Client: The target is ribonuclease VapC32 from Mycobacterium tuberculosis: MILVDTSVWIEHLRAADARLVELLGDDEAGCHPLVIEELALGSIKQRDVVLDLLANLYQFPVVTHDEVLRLVGRRRLWGRGLGAVDANLLGSVALVGGARLWTRDKRLKAACAESGVALAEEVS

The starting nanobody is: QLQLVESGGGLVQAGGSMRLSCAASRNSNILLMGWHRQAPGKQRELVAKIVVIWSEYADSVKGRFTISRDNTKNTVYLQMNSLKVEDTAVYYCAAKIFGDRRFYWGQGTQVTVSS

Structure prediction before any mutation:
Amino acid sequence: MILVDTSVWIEHLRAADARLVELLGDDEAGCHPLVIEELALGSIKQRDVVLDLLANLYQFPVVTHDEVLRLVGRRRLWGRGLGAVDANLLGSVALVGGARLWTRDKRLKAACAESGVALAEEVS
Amino acid sequence: QLQLVESGGGLVQAGGSMRLSCAASRNSNILLMGWHRQAPGKQRELVAKIVVIWSEYADSVKGRFTISRDNTKNTVYLQMNSLKVEDTAVYYCAAKIFGDRRFYWGQGTQVTVSS
Repeated sequence: MILVDTSVWIEHLRAADARLVELLGDDEAGCHPLVIEELALGSIKQRDVVLDLLANLYQFPVVTHDEVLRLVGRRRLWGRGLGAVDANLLGSVALVGGARLWTRDKRLKAACAESGVALAEEVS
Repeated sequence: QLQLVESGGGLVQAGGSMRLSCAASRNSNILLMGWHRQAPGKQRELVAKIVVIWSEYADSVKGRFTISRDNTKNTVYLQMNSLKVEDTAVYYCAAKIFGDRRFYWGQGTQVTVSS
């Protein structure tokens, strides 16, 4: 199961990504409630269809407020330009066995590498 | 269970047009719908598919065929223009549901293109 973050979705919605289409067709693309919230704040073509798709994907668990704060402290994620959603995604992927994170954000990639969270991008 | 019912096939002259329809028995949770075809003595091949809203085509039909999906009716269409004799085949509707790895298939509809 691959958690597809906001950065990948934004680019895919501008210009379809063949790898994401393949993952979607194989039911291997997962989503996160907070990613849906970020995308819903944007301007989305075919908004109702896209939001319905995102809601039908596998939903990653949301990390609690307290656990995010512990993760930020323990992994020294502060002061690096990460958003609150990024920190939650990093924790969420760790909760799902065999999951990987797909992101275009260099700062989130670096945080994943340091935290031992597997990245999907290196395979493609 | 997902059931698929094709319609719209038949006989058409080369250079003509035809529209195939496929209705799915379920109203939601359909991830992928598409069309495959099997000509006599050949293996079944992908013609076109739509994954949610993103379409893909076989090279042999690009620019001539258009796939579209009406999510409100759980229906996929294949508009076939500039038909050629080599397009003659049985056309099968296919679908996948979110959370189910099985492909579901229709019974097929014959398309015959005469010169």

Consultant: All the structures and outcomes here are computed predictions of the interface, not measurements.

Client: Numbering each chain sequentially, what does the binder mutation G99L do in the first trial?

Consultant: Predicted binding is stronger, so this becomes the reference, the design that the next trial builds on and is compared with. This CDR3 position keeps its backbone hydrogen bond to target D27, and leucine adds a side chain that rests against that residue. The extra packing apparently outweighs a lost salt bridge between binder R101 and target E28.

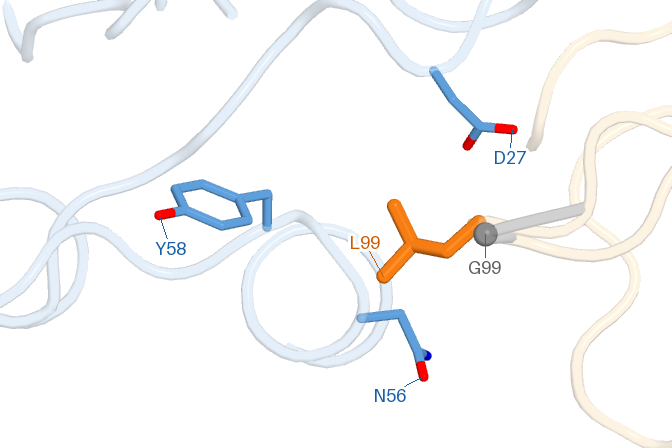
G99L beside target D27, N56 and Y58, with the old side chain in gray, the new one in orange and target residues in blue. These views use one predicted model apiece and draw its polar contacts as dashes; a bond that most other predictions lack is treated as absent in the text.

Client: What about V52F, in CDR2?

Consultant: It weakens predicted binding, and valine stays. Both side chains lie against target L53, so the contacts don't explain the difference. The larger ring may simply fit less comfortably beside that helix.

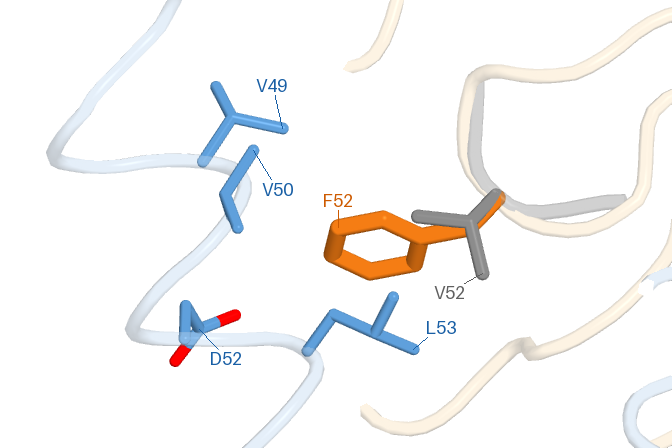
V52F with target V49, V50, D52 and L53.

Client: How does K96E in CDR3 fare?

Consultant: Predicted binding is much weaker. In the reference, the lysine forms a hydrogen bond to the backbone of target G25 and a salt bridge with D27. The variant cannot be placed reliably on the target, plausibly because glutamate turns attraction to that aspartate into repulsion.

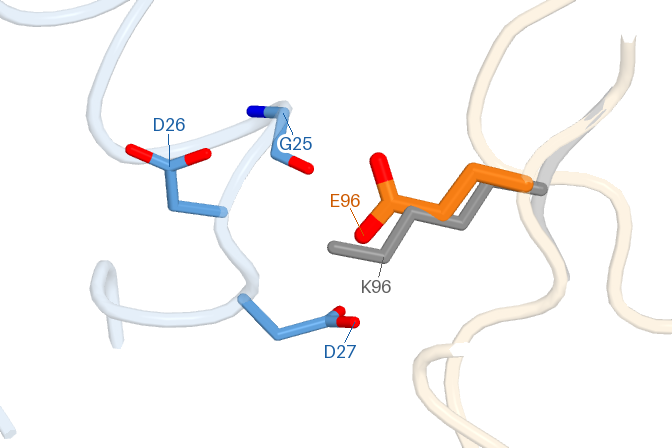
K96E laid onto the reference pose, near target G25, D26 and D27.

Client: And F98P together with L99D?

Consultant: The pair makes predicted binding far weaker. Binder F98 normally covers target L53, N56 and L57, while L99 sits against D27, but the variant has no dependable bound model. Proline removes the aromatic ring and restricts the backbone, and aspartate brings a like charge toward target D27. Either could be responsible.

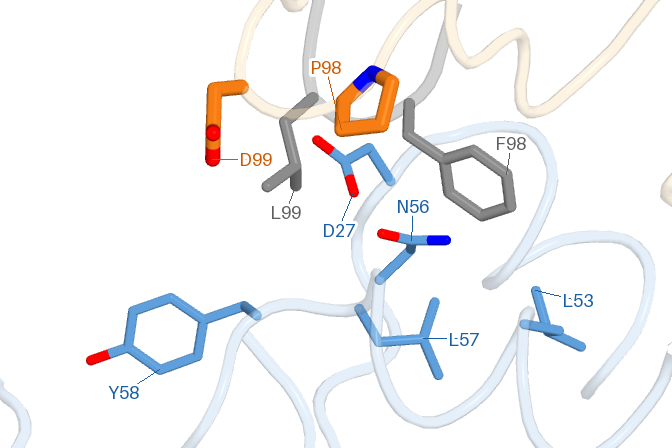
F98P and L99D with target D27, L53, N56, L57 and Y58.

Client: What happens with I53M in CDR2?

Consultant: This gives stronger predicted binding and a new reference. Isoleucine only grazes target Q46 and V49, whereas methionine settles against V49, probably because its longer, flexible chain reaches that hydrophobic helix residue more easily. Binder N29 also gains a hydrogen bond and packing with target N56.

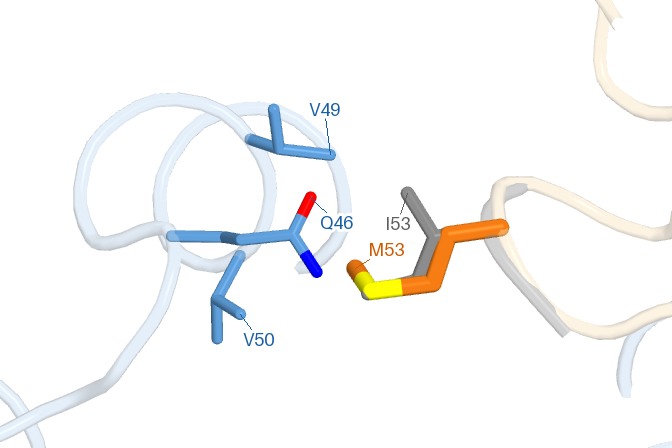
I53M near target Q46, V49 and V50.

Client: Staying at that position, what does M53E do?

Consultant: Predicted binding becomes much weaker. Glutamate makes a hydrogen bond to target Q46 but gives up the contact with V49, and binder N29 stops packing against target N56. A polar bond seems poor compensation for hydrophobic contact here, especially as a charged group is costly to draw out of water.

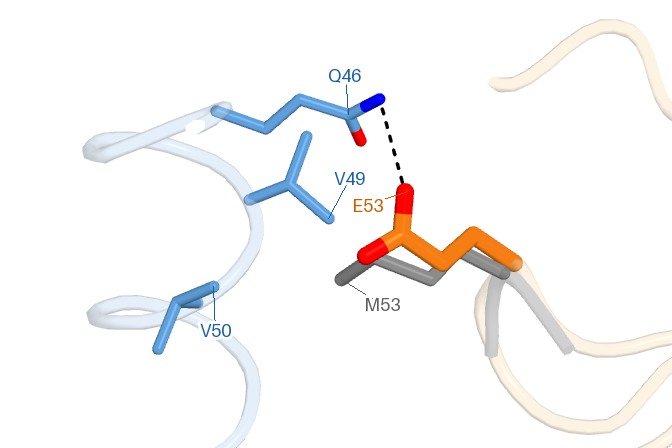
M53E near target Q46, V49 and V50.

Client: Suppose M53Y is combined with F98H?

Consultant: The result is far weaker predicted binding. Tyrosine bonds to the backbone of target K45 and lies against K45, Q46 and V50 instead of V49. Histidine only skims the target patch of L53, N56 and L57 that phenylalanine covers. Neighboring contacts shift too, with binder W54 gaining some and N29 losing its hold. The loosened patch is a plausible cause, but the two mutations cannot be separated.

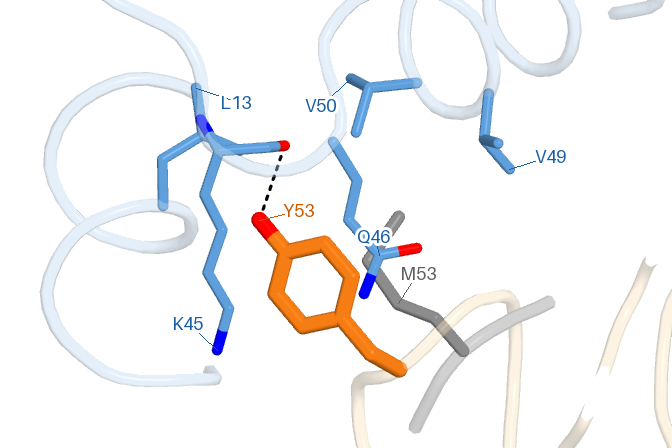
M53Y among target L13, K45, Q46, V49 and V50.

Client: What comes of D100S in CDR3?

Consultant: Predicted binding is about the same, so the reference stands. Aspartate hardly reaches target D27, while the serine variant makes a backbone hydrogen bond to it. Meanwhile binder K96 loses its bond to the backbone of target G25, and the gain and loss may cancel.

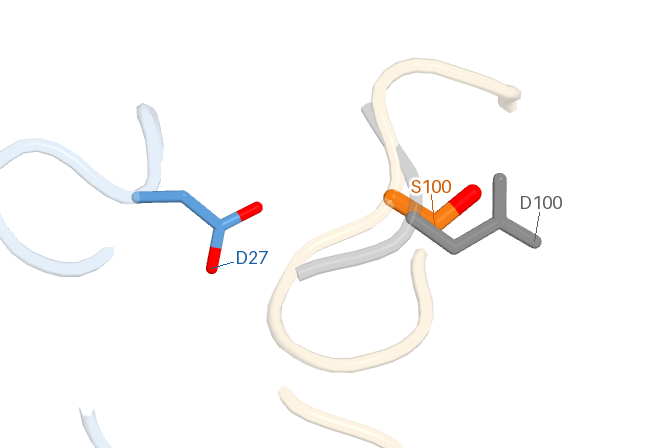
D100S beside target D27.

Client: How about F98S with R101H?

Consultant: Together they leave predicted binding much weaker. Serine offers a hydrogen bond to the backbone of target N56 in place of the ring's broad contact with L53, N56 and L57. At binder position 101, a bond to the backbone of target D26 gives way to packing against D27. Uncovering the target's leucines is a likely cost, although the histidine may contribute.

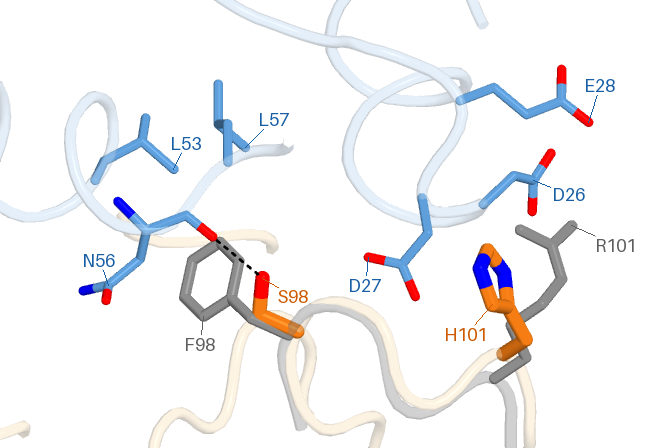
F98S and R101H with target D26, D27, E28, L53, N56 and L57.

Client: What does L31Y in CDR1 do alongside D100N?

Consultant: There is little change in predicted binding, and neither mutation is kept. Tyrosine trades leucine's packing against target L24 and G25 for a hydrogen bond to D27, while asparagine has no lasting contact. Elsewhere, among other shifts, binder R101 gains a salt bridge to target D27 and binder F98 slips off target L57. These exchanges appear to balance.

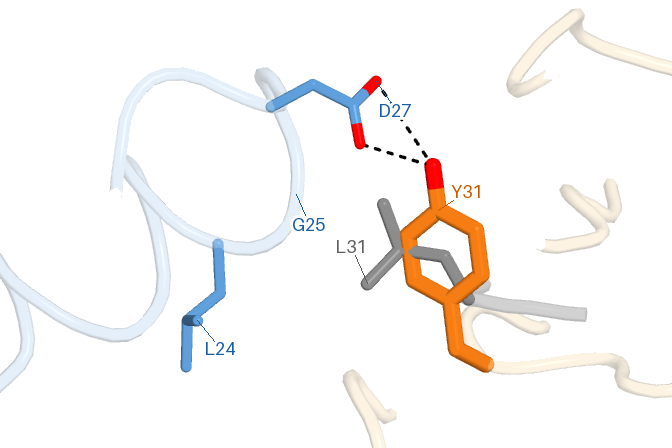
L31Y near target L24, G25 and D27.

Client: And L99F?

Consultant: Predicted binding is weaker. Phenylalanine keeps the backbone bond to target D27 and the packing that leucine now has against D27 and Y58, and it adds L57. However, binder M53 moves from target V49 to Q46, binder N29 loses packing, and binder K96 loses its bond to target G25. The bulkier ring may gain its local contact by unsettling the rest of the interface.

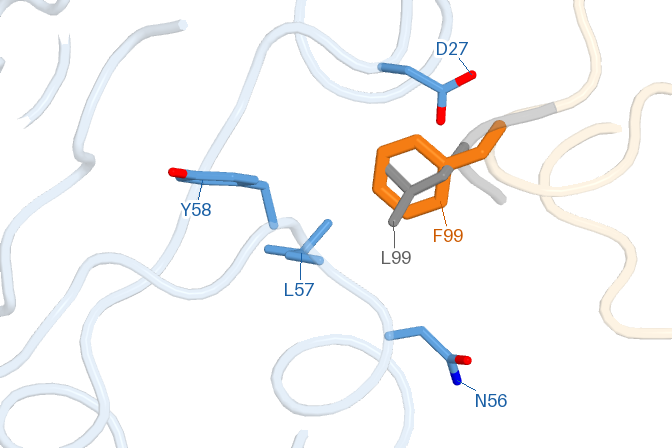
L99F with target D27, N56, L57 and Y58.

Client: What follows from N29K in CDR1 plus S55P in CDR2?

Consultant: Predicted binding is stronger, and both mutations enter the reference. The contacts offer no clear reason: lysine only brushes target N56, where asparagine both packs and hydrogen bonds, and binder position 55 has no stable target contact before or after. Proline might steady the loop, but neither mutation is tested alone.

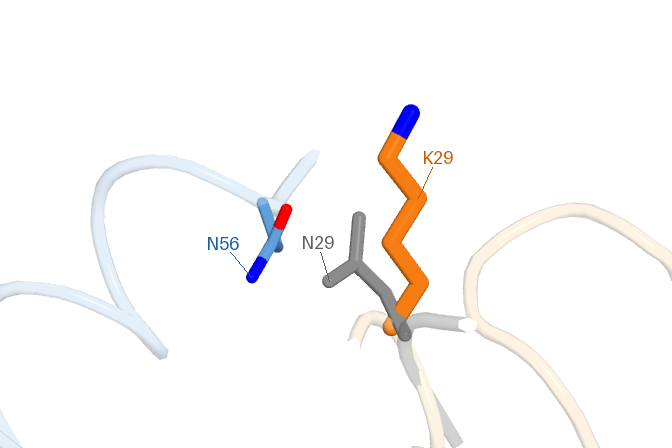
N29K beside target N56.

Client: How does M53L do with I97L?

Consultant: They strengthen predicted binding, and both are carried forward. Binder L53 retains methionine's contact with target V49 and adds Q46. Position 97, in CDR3, stays at the fringe of target D27, and binder K96 loses its bond to target G25. A better fit at binder position 53 is a reasonable guess, though the credit belongs to the pair.

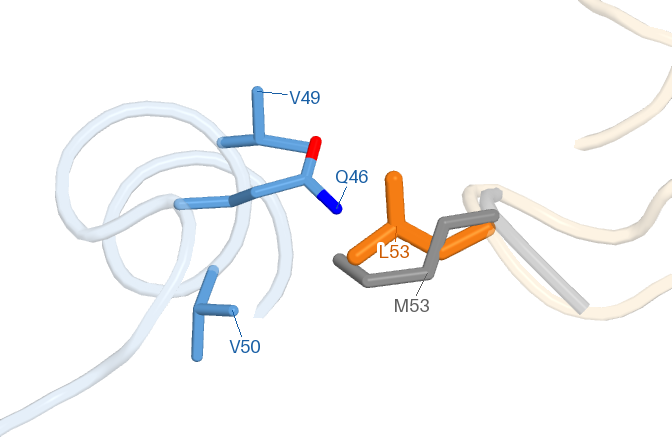
M53L near target Q46, V49 and V50.

Client: What about S28F in CDR1, along with L53M?

Consultant: Predicted binding is essentially unchanged, and the reference stays. Neither serine nor phenylalanine at position 28 engages the target steadily, and methionine here meets target Q46 and V49 just as leucine does. This suggests that either aliphatic side chain can serve at binder position 53.

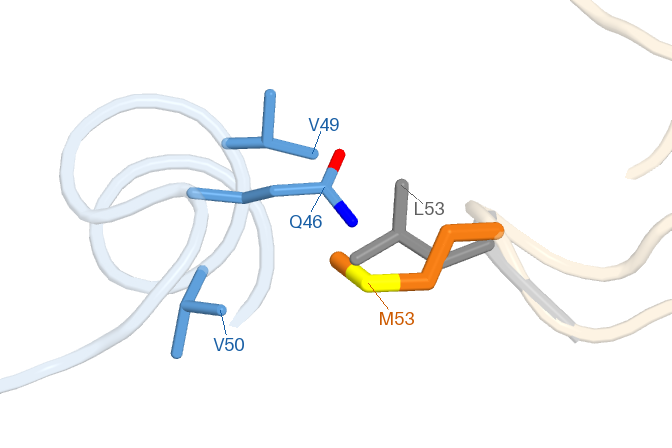
L53M near target Q46, V49 and V50.

Client: And L53Y paired with K96N?

Consultant: That combination has far weaker predicted binding. Tyrosine preserves the contacts with target Q46 and V49, but asparagine loses the lysine's salt bridge to D27 and finds no replacement. Binder L31, W54 and L99 also lose some packing. The missing positive charge would fit the K96E result, although tyrosine's bulk could matter too.

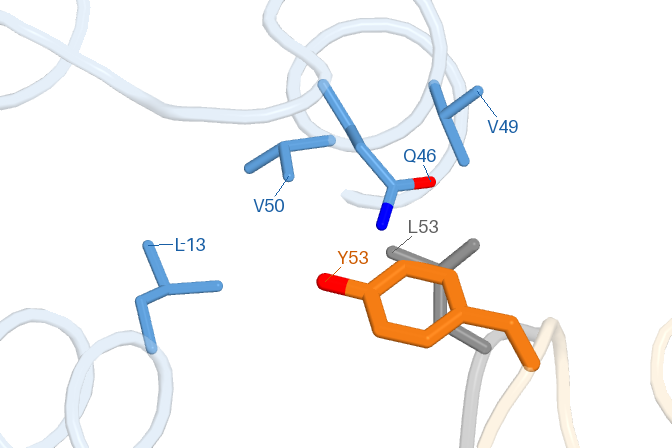
L53Y with target L13, Q46, V49 and V50.

Client: What does L53E do by itself?

Consultant: It makes predicted binding weaker. Glutamate still lies against target V49 but lacks leucine's contact with Q46. As with M53E, a negative charge seems less suited to this partly hydrophobic surface than a nonpolar chain.

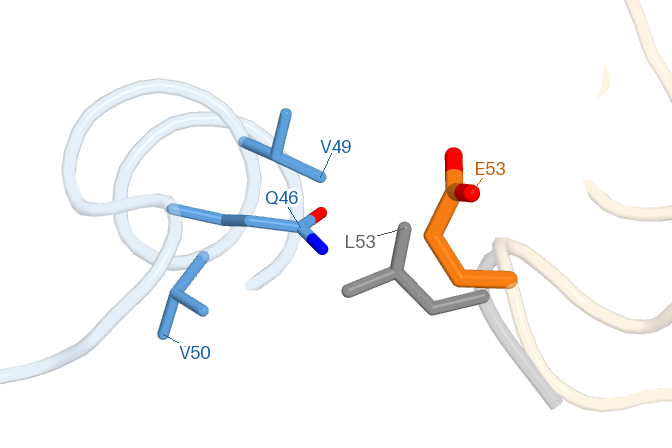
L53E near target Q46, V49 and V50.

Client: And when D100N accompanies L53E?

Consultant: Again, predicted binding is weaker than for the reference. Glutamate keeps only the contact with target V49, and asparagine, like aspartate, scarcely meets target D27. Removing a negative charge at binder position 100 evidently does not make up for the glutamate.

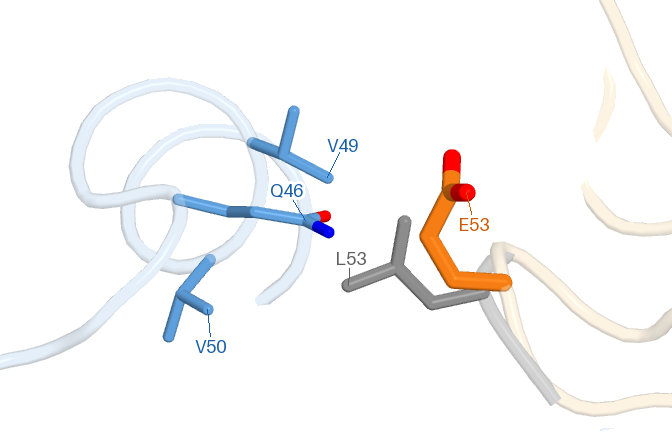
L53E in the double mutant, with target Q46, V49 and V50.

Client: How does W54M in CDR2 fare with D100H?

Consultant: Predicted binding is much weaker. Tryptophan spans target H12, A16, V21, L24 and L53. Methionine reaches H12, L13, A15 and A16, leaving the hydrophobic group of V21, L24 and L53 behind. Binder H100 gains a backbone bond to target D27, while binder L31 and V51 come away from target G25. A slim chain probably cannot replace the broad indole ring, though this trial does not isolate that effect.

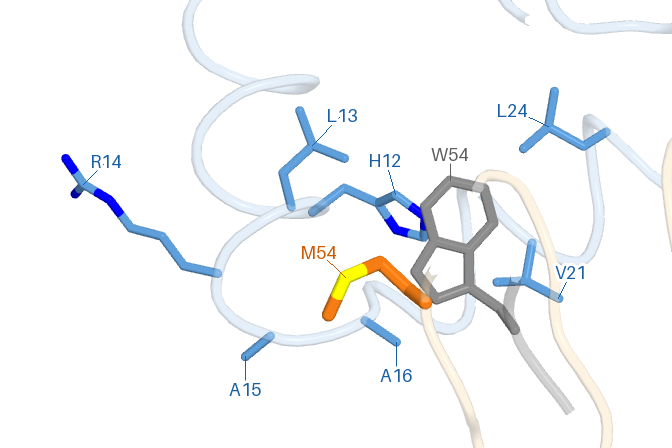
W54M among target H12, L13, R14, A15, A16, V21 and L24.

Client: What about F98M with D100T?

Consultant: These give far weaker predicted binding. Methionine holds on to target N56 but misses L53 and L57, and threonine stays as marginal to target D27 as aspartate is. Binder L31 and V51 lose some packing, while K29 gains a hydrogen bond to target N56. Hydrophobicity alone may be insufficient at position 98 without a ring's size and shape.

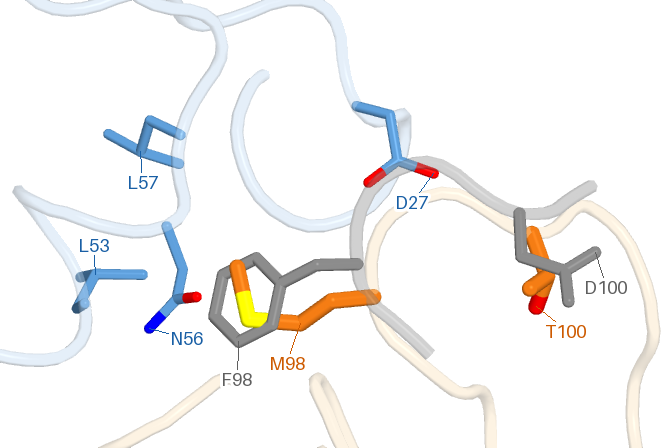
F98M and D100T with target D27, L53, N56 and L57.

Client: Which design comes out best overall?

Consultant: The one carrying N29K, I53L, S55P, I97L and G99L relative to the start. Its predicted binding is far stronger than the starting nanobody's, and its interface is modelled with confidence.

Its sequence is: QLQLVESGGGLVQAGGSMRLSCAASRNSKILLMGWHRQAPGKQRELVAKIVVLWPEYADSVKGRFTISRDNTKNTVYLQMNSLKVEDTAVYYCAAKLFLDRRFYWGQGTQVTVSS

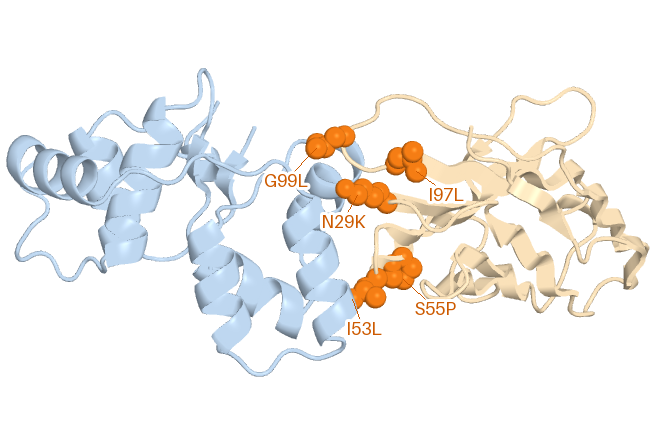
The whole final complex, with the target in pale blue, the binder in pale orange and side chains that differ from the start as orange spheres.

Client: So what does this target want from a binder?

Consultant: The predictions favor broad hydrophobic coverage of its helices, with a positive charge beside target D27. Binder W54 spans the surface from target H12 to L53, supported by binder L31, V51 and V52, while binder F98 covers target L53, N56 and L57. Every replacement of either aromatic residue gives much weaker predicted binding, though always alongside a second mutation.

Around target D27, the predictions favor lysine at binder position 96 for the salt bridge, and leucine at 99 for packing on top of the backbone hydrogen bond. Binder position 53 does best with leucine or methionine against target V49. K29, P55 and L97 belong to the best design, but their individual roles are unresolved, and position 100 appears tolerant.

The predictions disfavor glutamate at binder positions 53 and 96, and bulky phenylalanine at 52 and 99. They also suggest caution in trading hydrophobic packing for a hydrogen bond, or in accepting an added contact that disturbs the others.